Q: The target is a bacterial DUF5605 domain-containing protein: MLYRFTEVLNDLVNYFLLGDILLLEDWKQANHLSDDLAMEFTTNESGDRAFAEGIVIPMTGIENYPYTILFNLSADRPELCKEKNRLQFRKSGYFLKVAHHTLLLFTWPVLKQFTPEKVNDLISYYKVHNKPILALANGWYRIEILGGETLQDGDYEPTFEFLIQPATNEEVTINADMNFSFEITSSAY

The starting minibinder is: VFADLEDLSSFARSFRPIARYYLENEEESREEFRERQRRYGDKTDEEAEEMFEDFMETAEALREQ

Computed backbone of the complex, before any changes:
């Protein structure tokens, strides 16, 4: 299955974050963190722990722009690897835990007032507005992140593609470089 | 004064250059962000102002470490 969305990054902090947002809220509670997760993640090591534990994947180095977002659950050739498209990077070593049947691609301001009520409201908003959300069986997932440009109606558009495959507990080895910049070079900006 | 980049979490490290820029260019950045939200966003001026102030609070906290 291949799912396609358009998501606008238009923030002061140019981050996408990928994860089960309900699990992140549980994790916040379990680690006794404040509802201002933006403050927690920037002023202590909790964000690095969340990443190391497979709770969330942060994506930095991105320009503010409307992106095509692809969630690819198939074993088929990735869209960005097709000849007509322009792959720029493909990064592996990411894993995510899903515990509430959901996966979202969200942005930095979401972390500022991170309460159960706001998280549930955000999920409802994503479903109604066709924003990047997946329903997934609970368990671990291996994630690869591809960036580049896809040919759309005669023009190249900046695109992120997430390859999402089930993984066993034994396969989980989070060794991705948190310092990687997810910059896409595009004339569209 | 900001802490050495080597001693920061990965989130703080990527956030710091952004925070420094906005702290040094606050009024210009506030106006640019407000205009960008008018042009491309779905935020009212009041919502954009709140977002900007929330960010500046975090930036100030990082600087004070």

A: All structures and binding effects here are computed rather than measured, and may be mistaken.

Q: What does F52L do in the binder's third helix?

A: The modelled interaction gets weaker, so the replacement is dropped. Leucine still meets the target's L12, but probably covers it less well than the broad ring does. Binder Q37 also loses a hydrogen bond to target N10.

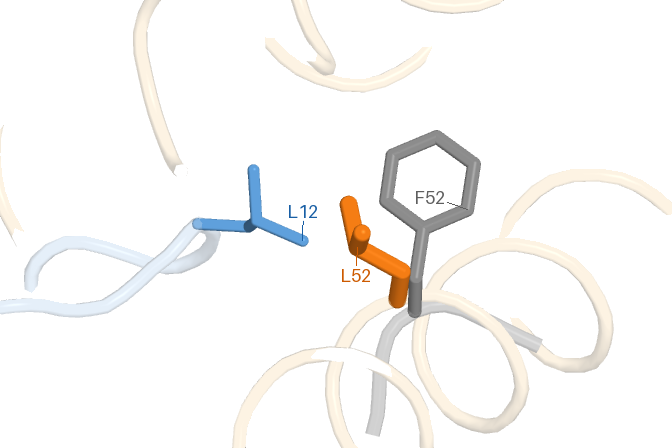
F52L beside target L12, with the old side chain gray, the new one orange and the target blue. These views use one predicted model apiece and draw its polar contacts as dashes; the text follows the consensus of the predictions, so the two can differ.

Q: And D54E, in the same helix?

A: Predicted binding is about the same, and the parent sequence stays. Either acid rests against the target's K112. The longer glutamate adds a backbone hydrogen bond there, but binder F11 loses one to target Y15.

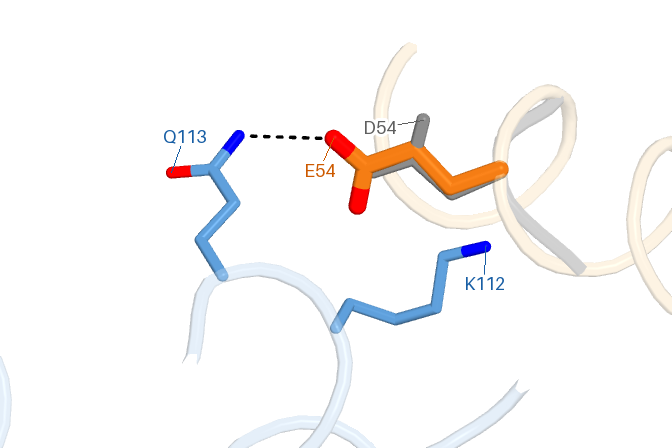
D54E with target K112 and Q113.

Q: How does R36H fare in the second helix?

A: It weakens the modelled interaction and is discarded. Histidine hydrogen-bonds to target N10 just as arginine does, so the contacts don't explain the loss. Arginine's reach or charge may matter.

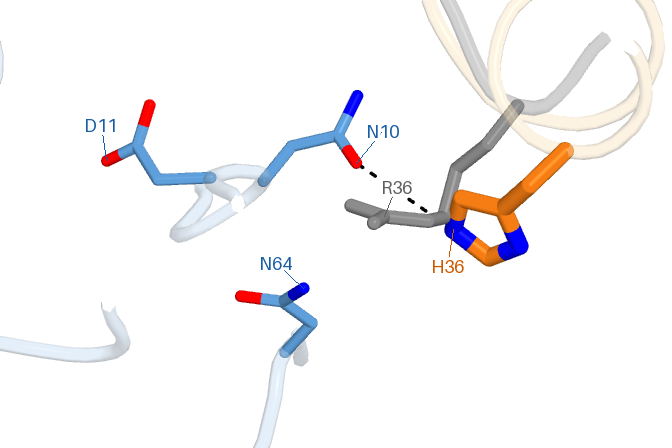
R36H with target N10, D11 and N64.

Q: What about F11I, in the first helix?

A: The modelled interaction gets stronger, and F11I enters the parent sequence. Phenylalanine sits in a largely hydrophobic pocket that includes target F41, G47, W108 and M178. Isoleucine keeps those neighbors and adds T42, while giving up Y15, L17 and P58. Binder S14 also gains a hydrogen bond to target T60. A compact, branched side chain may let the helix settle better.

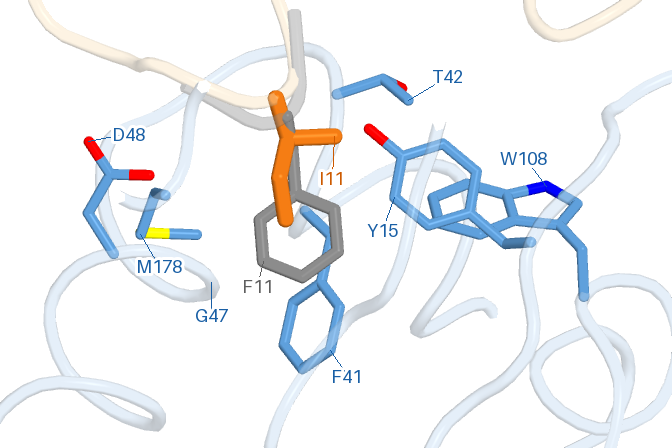
F11I among target F41, T42, G47, W108 and M178.

Q: What comes of R13L+F15P?

A: A much weaker modelled interaction, so neither is kept. The binder shifts: position 13, which only grazed target N179, now puts leucine against F41, G47, P58 and W108, and binder I11 loses F41. P15 retains phenylalanine's partners, target V13, T42 and W108. Proline may distort the helix, or leucine compete for the pocket; this round cannot separate them.

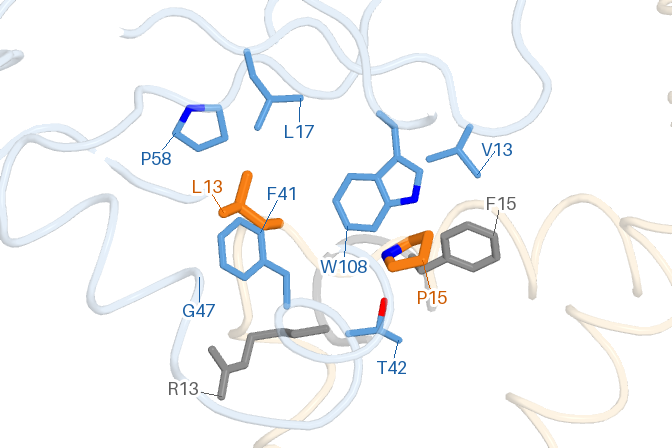
R13L+F15P with target V13, F41, T42 and W108.

Q: How about S9L+I18E?

A: The modelled interaction is far weaker, with no reliable placement of the binder, and the pair is dropped. Leucine cannot make the side-chain hydrogen bond from binder loop residue S9 to the backbone of target N44. Glutamate brings charge where I18 brushed the target's nonpolar L12. Either could be responsible.

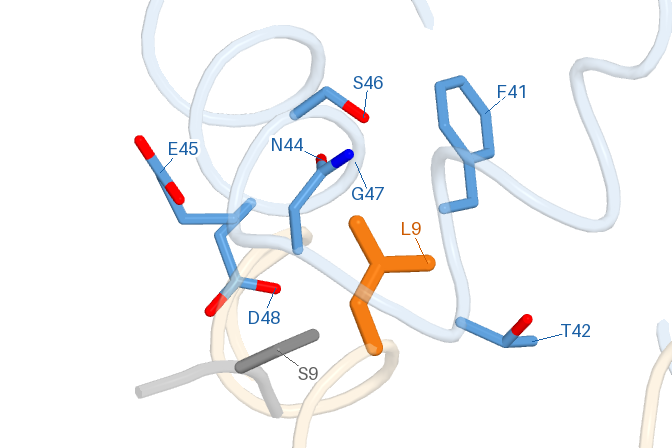
S9L near target F41, N44 and E45.

Q: What happens with S10G+T58L?

A: The modelled interaction holds about level, and the parent sequence stands. At the start of the first helix, glycine keeps the backbone hydrogen bond to target D48, but loses serine's other bond to it and the contact with M178. In the third helix, leucine lies against target M39 and T42 as threonine did, without the bond to K112. The lost contacts may be dispensable, or the replacements may offset each other.

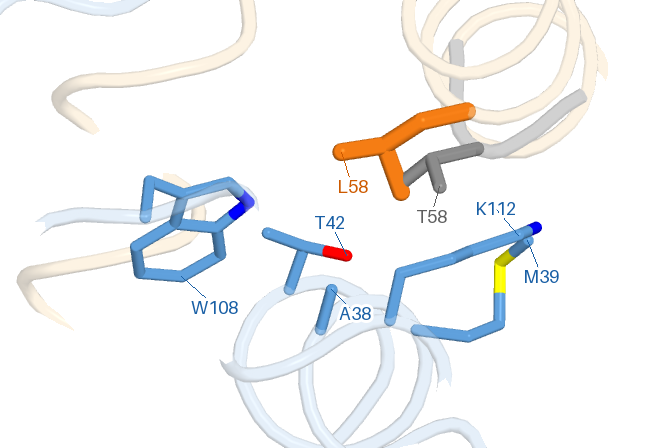
T58L with target M39, T42 and K112.

Q: And Q37L+L62E?

A: This pair makes the modelled interaction much weaker, leaves the binding position uncertain and is rejected. Leucine lacks the amide through which binder Q37 hydrogen-bonds to target N10 and its backbone. L62 only skims target T42 and T43, but a charge there might disturb the binder's own packing. Neither can be blamed alone.

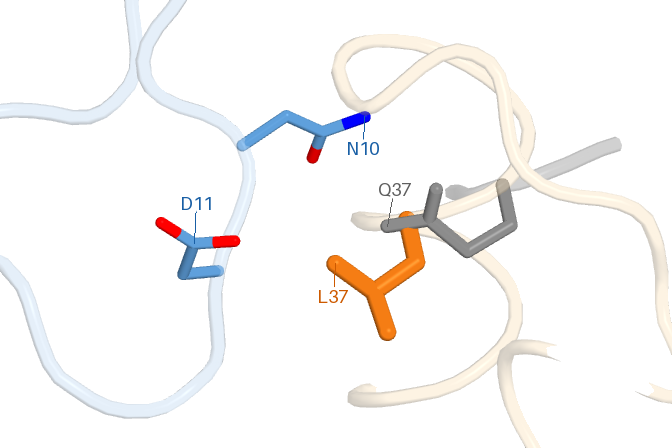
Q37L beside target N10 and D11.

Q: Where does S10M+A61I lead?

A: To a weaker modelled interaction, so it is set aside. Methionine keeps the backbone bond to target D48 and touches M178 and N179, but lacks serine's hydroxyl. Isoleucine meets target M39, as alanine did. Binder S14 loses its bond to target T60, and binder D54 leaves target K112, so the added bulk may nudge the helices.

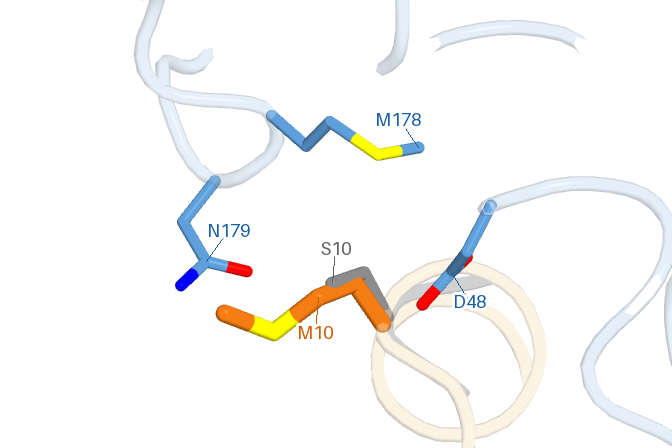
S10M with target D48, M178 and N179.

Q: What is the result of I11E+Y40A?

A: The modelled interaction weakens sharply, no dependable complex emerges, and both are dropped. Burying glutamate where binder I11 meets target F41, W108 and M178 would strip water from a charge, a likely cost. Binder Y40 has little contact with target N10, though shrinking it could contribute too.

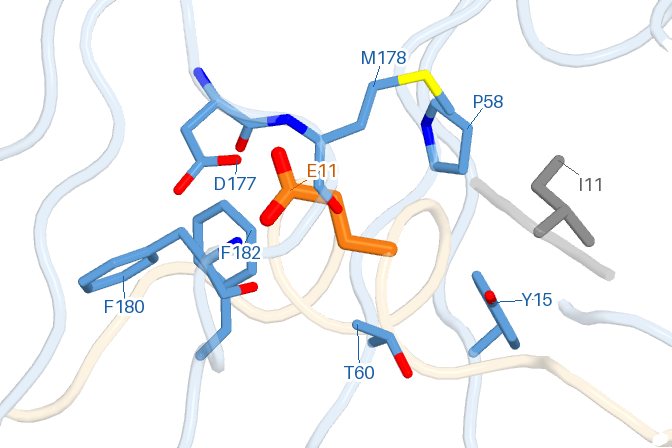
I11E near target Y15, P58 and M178.

Q: What does R36Y do?

A: The modelled interaction gets weaker, so arginine stays. In the current parent sequence, it hydrogen-bonds to target N10 and the backbone of D11. Tyrosine bonds to the backbone of N64 instead, and binder Q37 loses its bond to N10's backbone. Together with R36H, this suggests that a long, flexible, positive side chain suits this loop better than a ring.

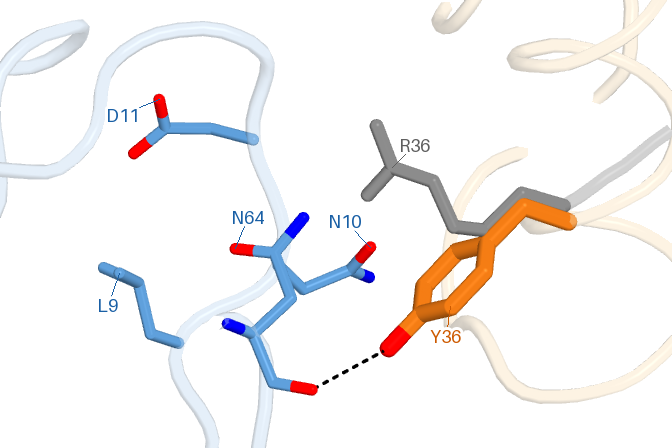
R36Y with target N10, D11 and N64.

Q: And F33M, in the same helix?

A: There is no real change in predicted binding, and it isn't adopted. Methionine lies against target D11 and L12 just as phenylalanine does, so nonpolar bulk seems sufficient here.

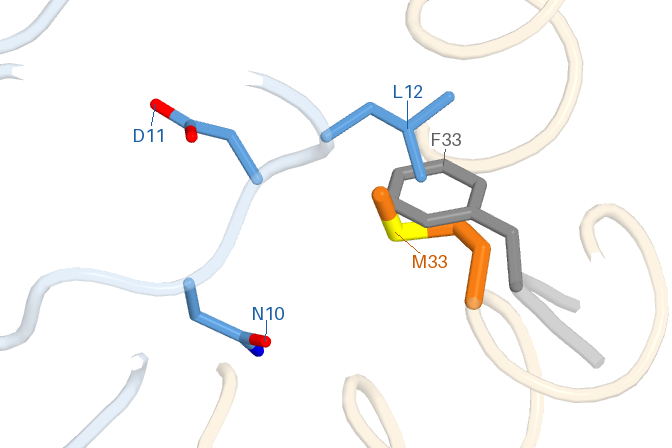
F33M with target N10, D11 and L12.

Q: How does L8F+F52G turn out?

A: The modelled interaction is weaker, and the pair is left behind. In the binder's opening loop, phenylalanine rests on target E45, which leucine hardly reached. Glycine, however, nearly loses target L12, and binder Q37 loses its bonds to target N10. Given F52L, removing that ring is the likelier cause, though it isn't isolated.

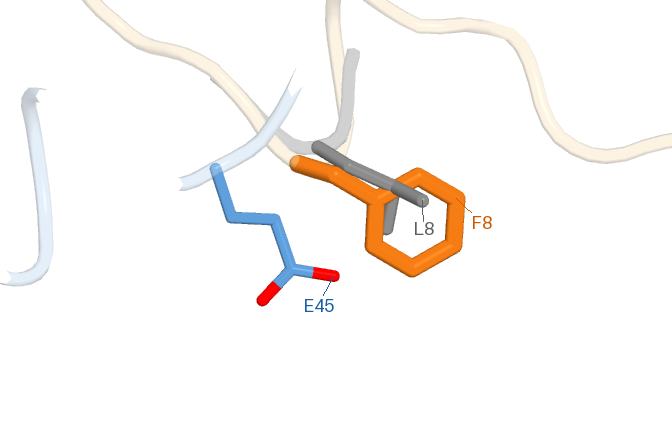
L8F beside target E45.

Q: What about F52D?

A: It leaves the modelled interaction far weaker and is rejected. Aspartate scarcely reaches target L12, and the binder shifts, with its S9 and S10 losing their bonds to target N44 and D48. A short, charged side chain appears a poor substitute for phenylalanine's hydrophobic cover.

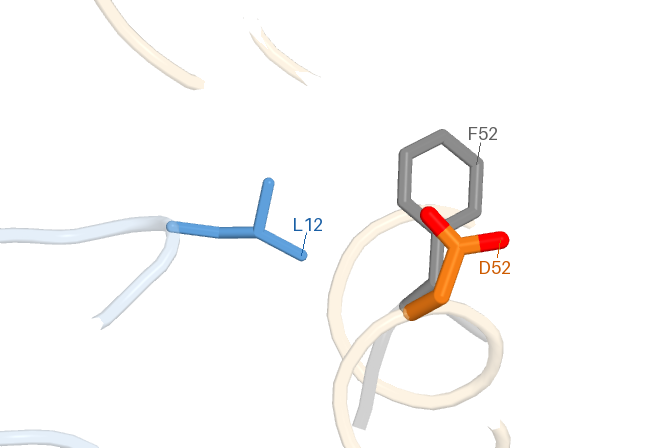
F52D beside target L12.

Q: What does F15H bring?

A: The modelled interaction is essentially unchanged, so the parent sequence remains. Histidine keeps phenylalanine's contacts with target V13, T42 and W108 and adds Y15, while hydrogen bonds to target T60 and K112 disappear elsewhere. A more polar ring seems tolerated here.

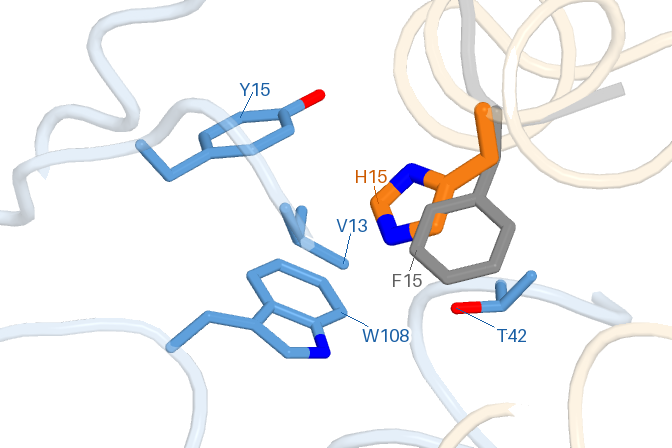
F15H with target V13, Y15, T42 and W108.

Q: And L8Y+F15V?

A: The modelled interaction gets stronger, and both join F11I in the parent sequence. Tyrosine lies against target E45, which leucine only brushed. Valine keeps T42 but lets go of V13 and W108, while binder I11 gains target Y15 and P58. The smaller neighbor may let I11 seat more fully, but the credit belongs to the pair.

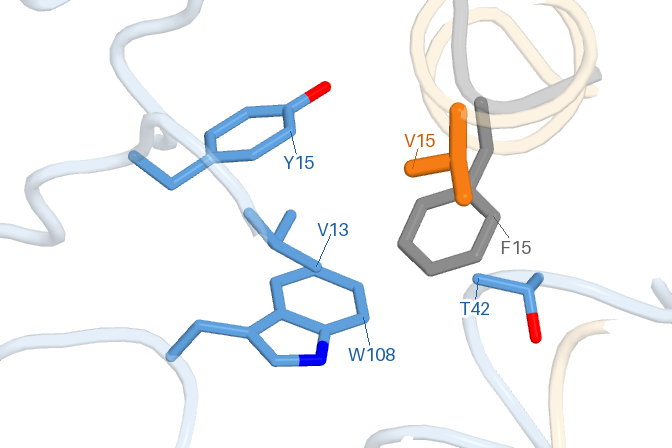
F15V with target V13, Y15, T42 and W108.

Q: What follows from Y40F?

A: Predicted binding stays much the same, and it isn't carried forward. Either ring makes only glancing contact with target N10, so the hydroxyl appears to add little.

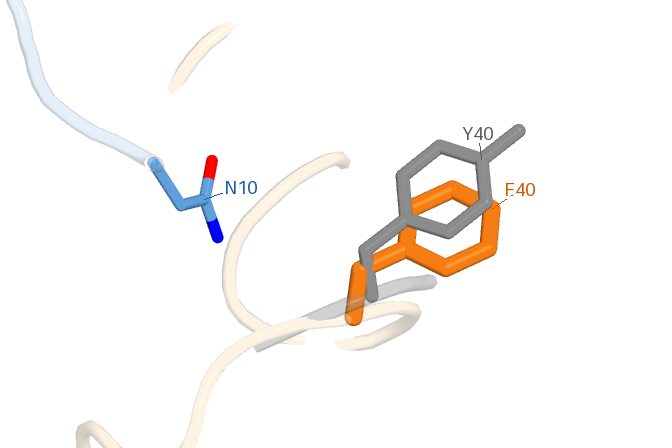
Y40F beside target N10.

Q: How does S9P+Q37N do?

A: It gives a weaker modelled interaction and is dropped. Proline touches target E45 but loses serine's hydrogen bonds to the backbones of F41 and N44, and binder L5 and Y8 lose target contacts. The shorter asparagine still bonds to target N10, but no longer to its backbone. Both losses could matter.

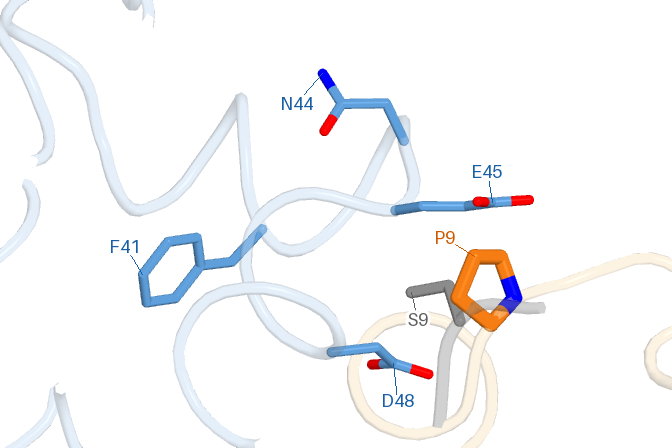
S9P with target F41, N44, E45 and D48.

Q: Which design comes out best overall?

A: The one carrying L8Y+F11I+F15V, with a confidently predicted interface and a much stronger modelled interaction than the start: VFADLEDYSSIARSVRPIARYYLENEEESREEFRERQRRYGDKTDEEAEEMFEDFMETAEALREQ

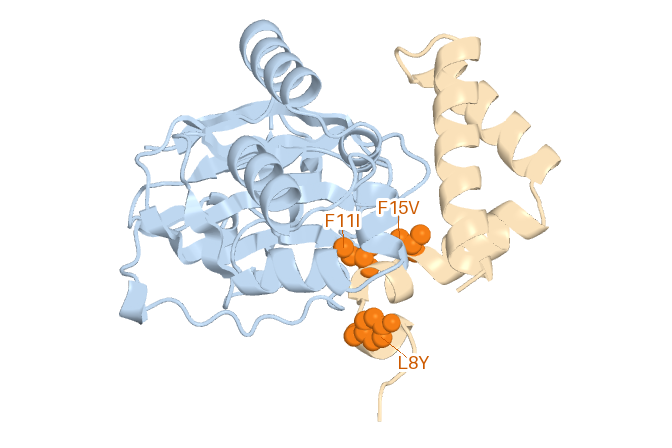
The final complex, with the target pale blue, the binder pale orange and the replaced side chains as orange spheres.

Q: What does this target want from a binder?

A: The predictions favor a compact hydrophobic side chain at binder position 11, isoleucine over phenylalanine, in the pocket around target F41, W108 and M178. Tyrosine at 8 and valine at 15 are favored as a pair. Around target L12, they favor phenylalanine at binder position 52, while position 33 accepts phenylalanine or methionine.

The polar contacts are best preserved: binder R36 for the target's N10–D11 loop and, on the less direct evidence of paired replacements, binder Q37 for that loop and S9 for the target backbone at F41 and N44. Binder positions 15, 40 and 54 tolerate similar side chains.

The predictions argue against smaller or charged residues at binder position 52 and rings at 36. More tentatively, they disfavor a charge at 11, proline at 9 or 15, and added bulk at 10 and 61 together.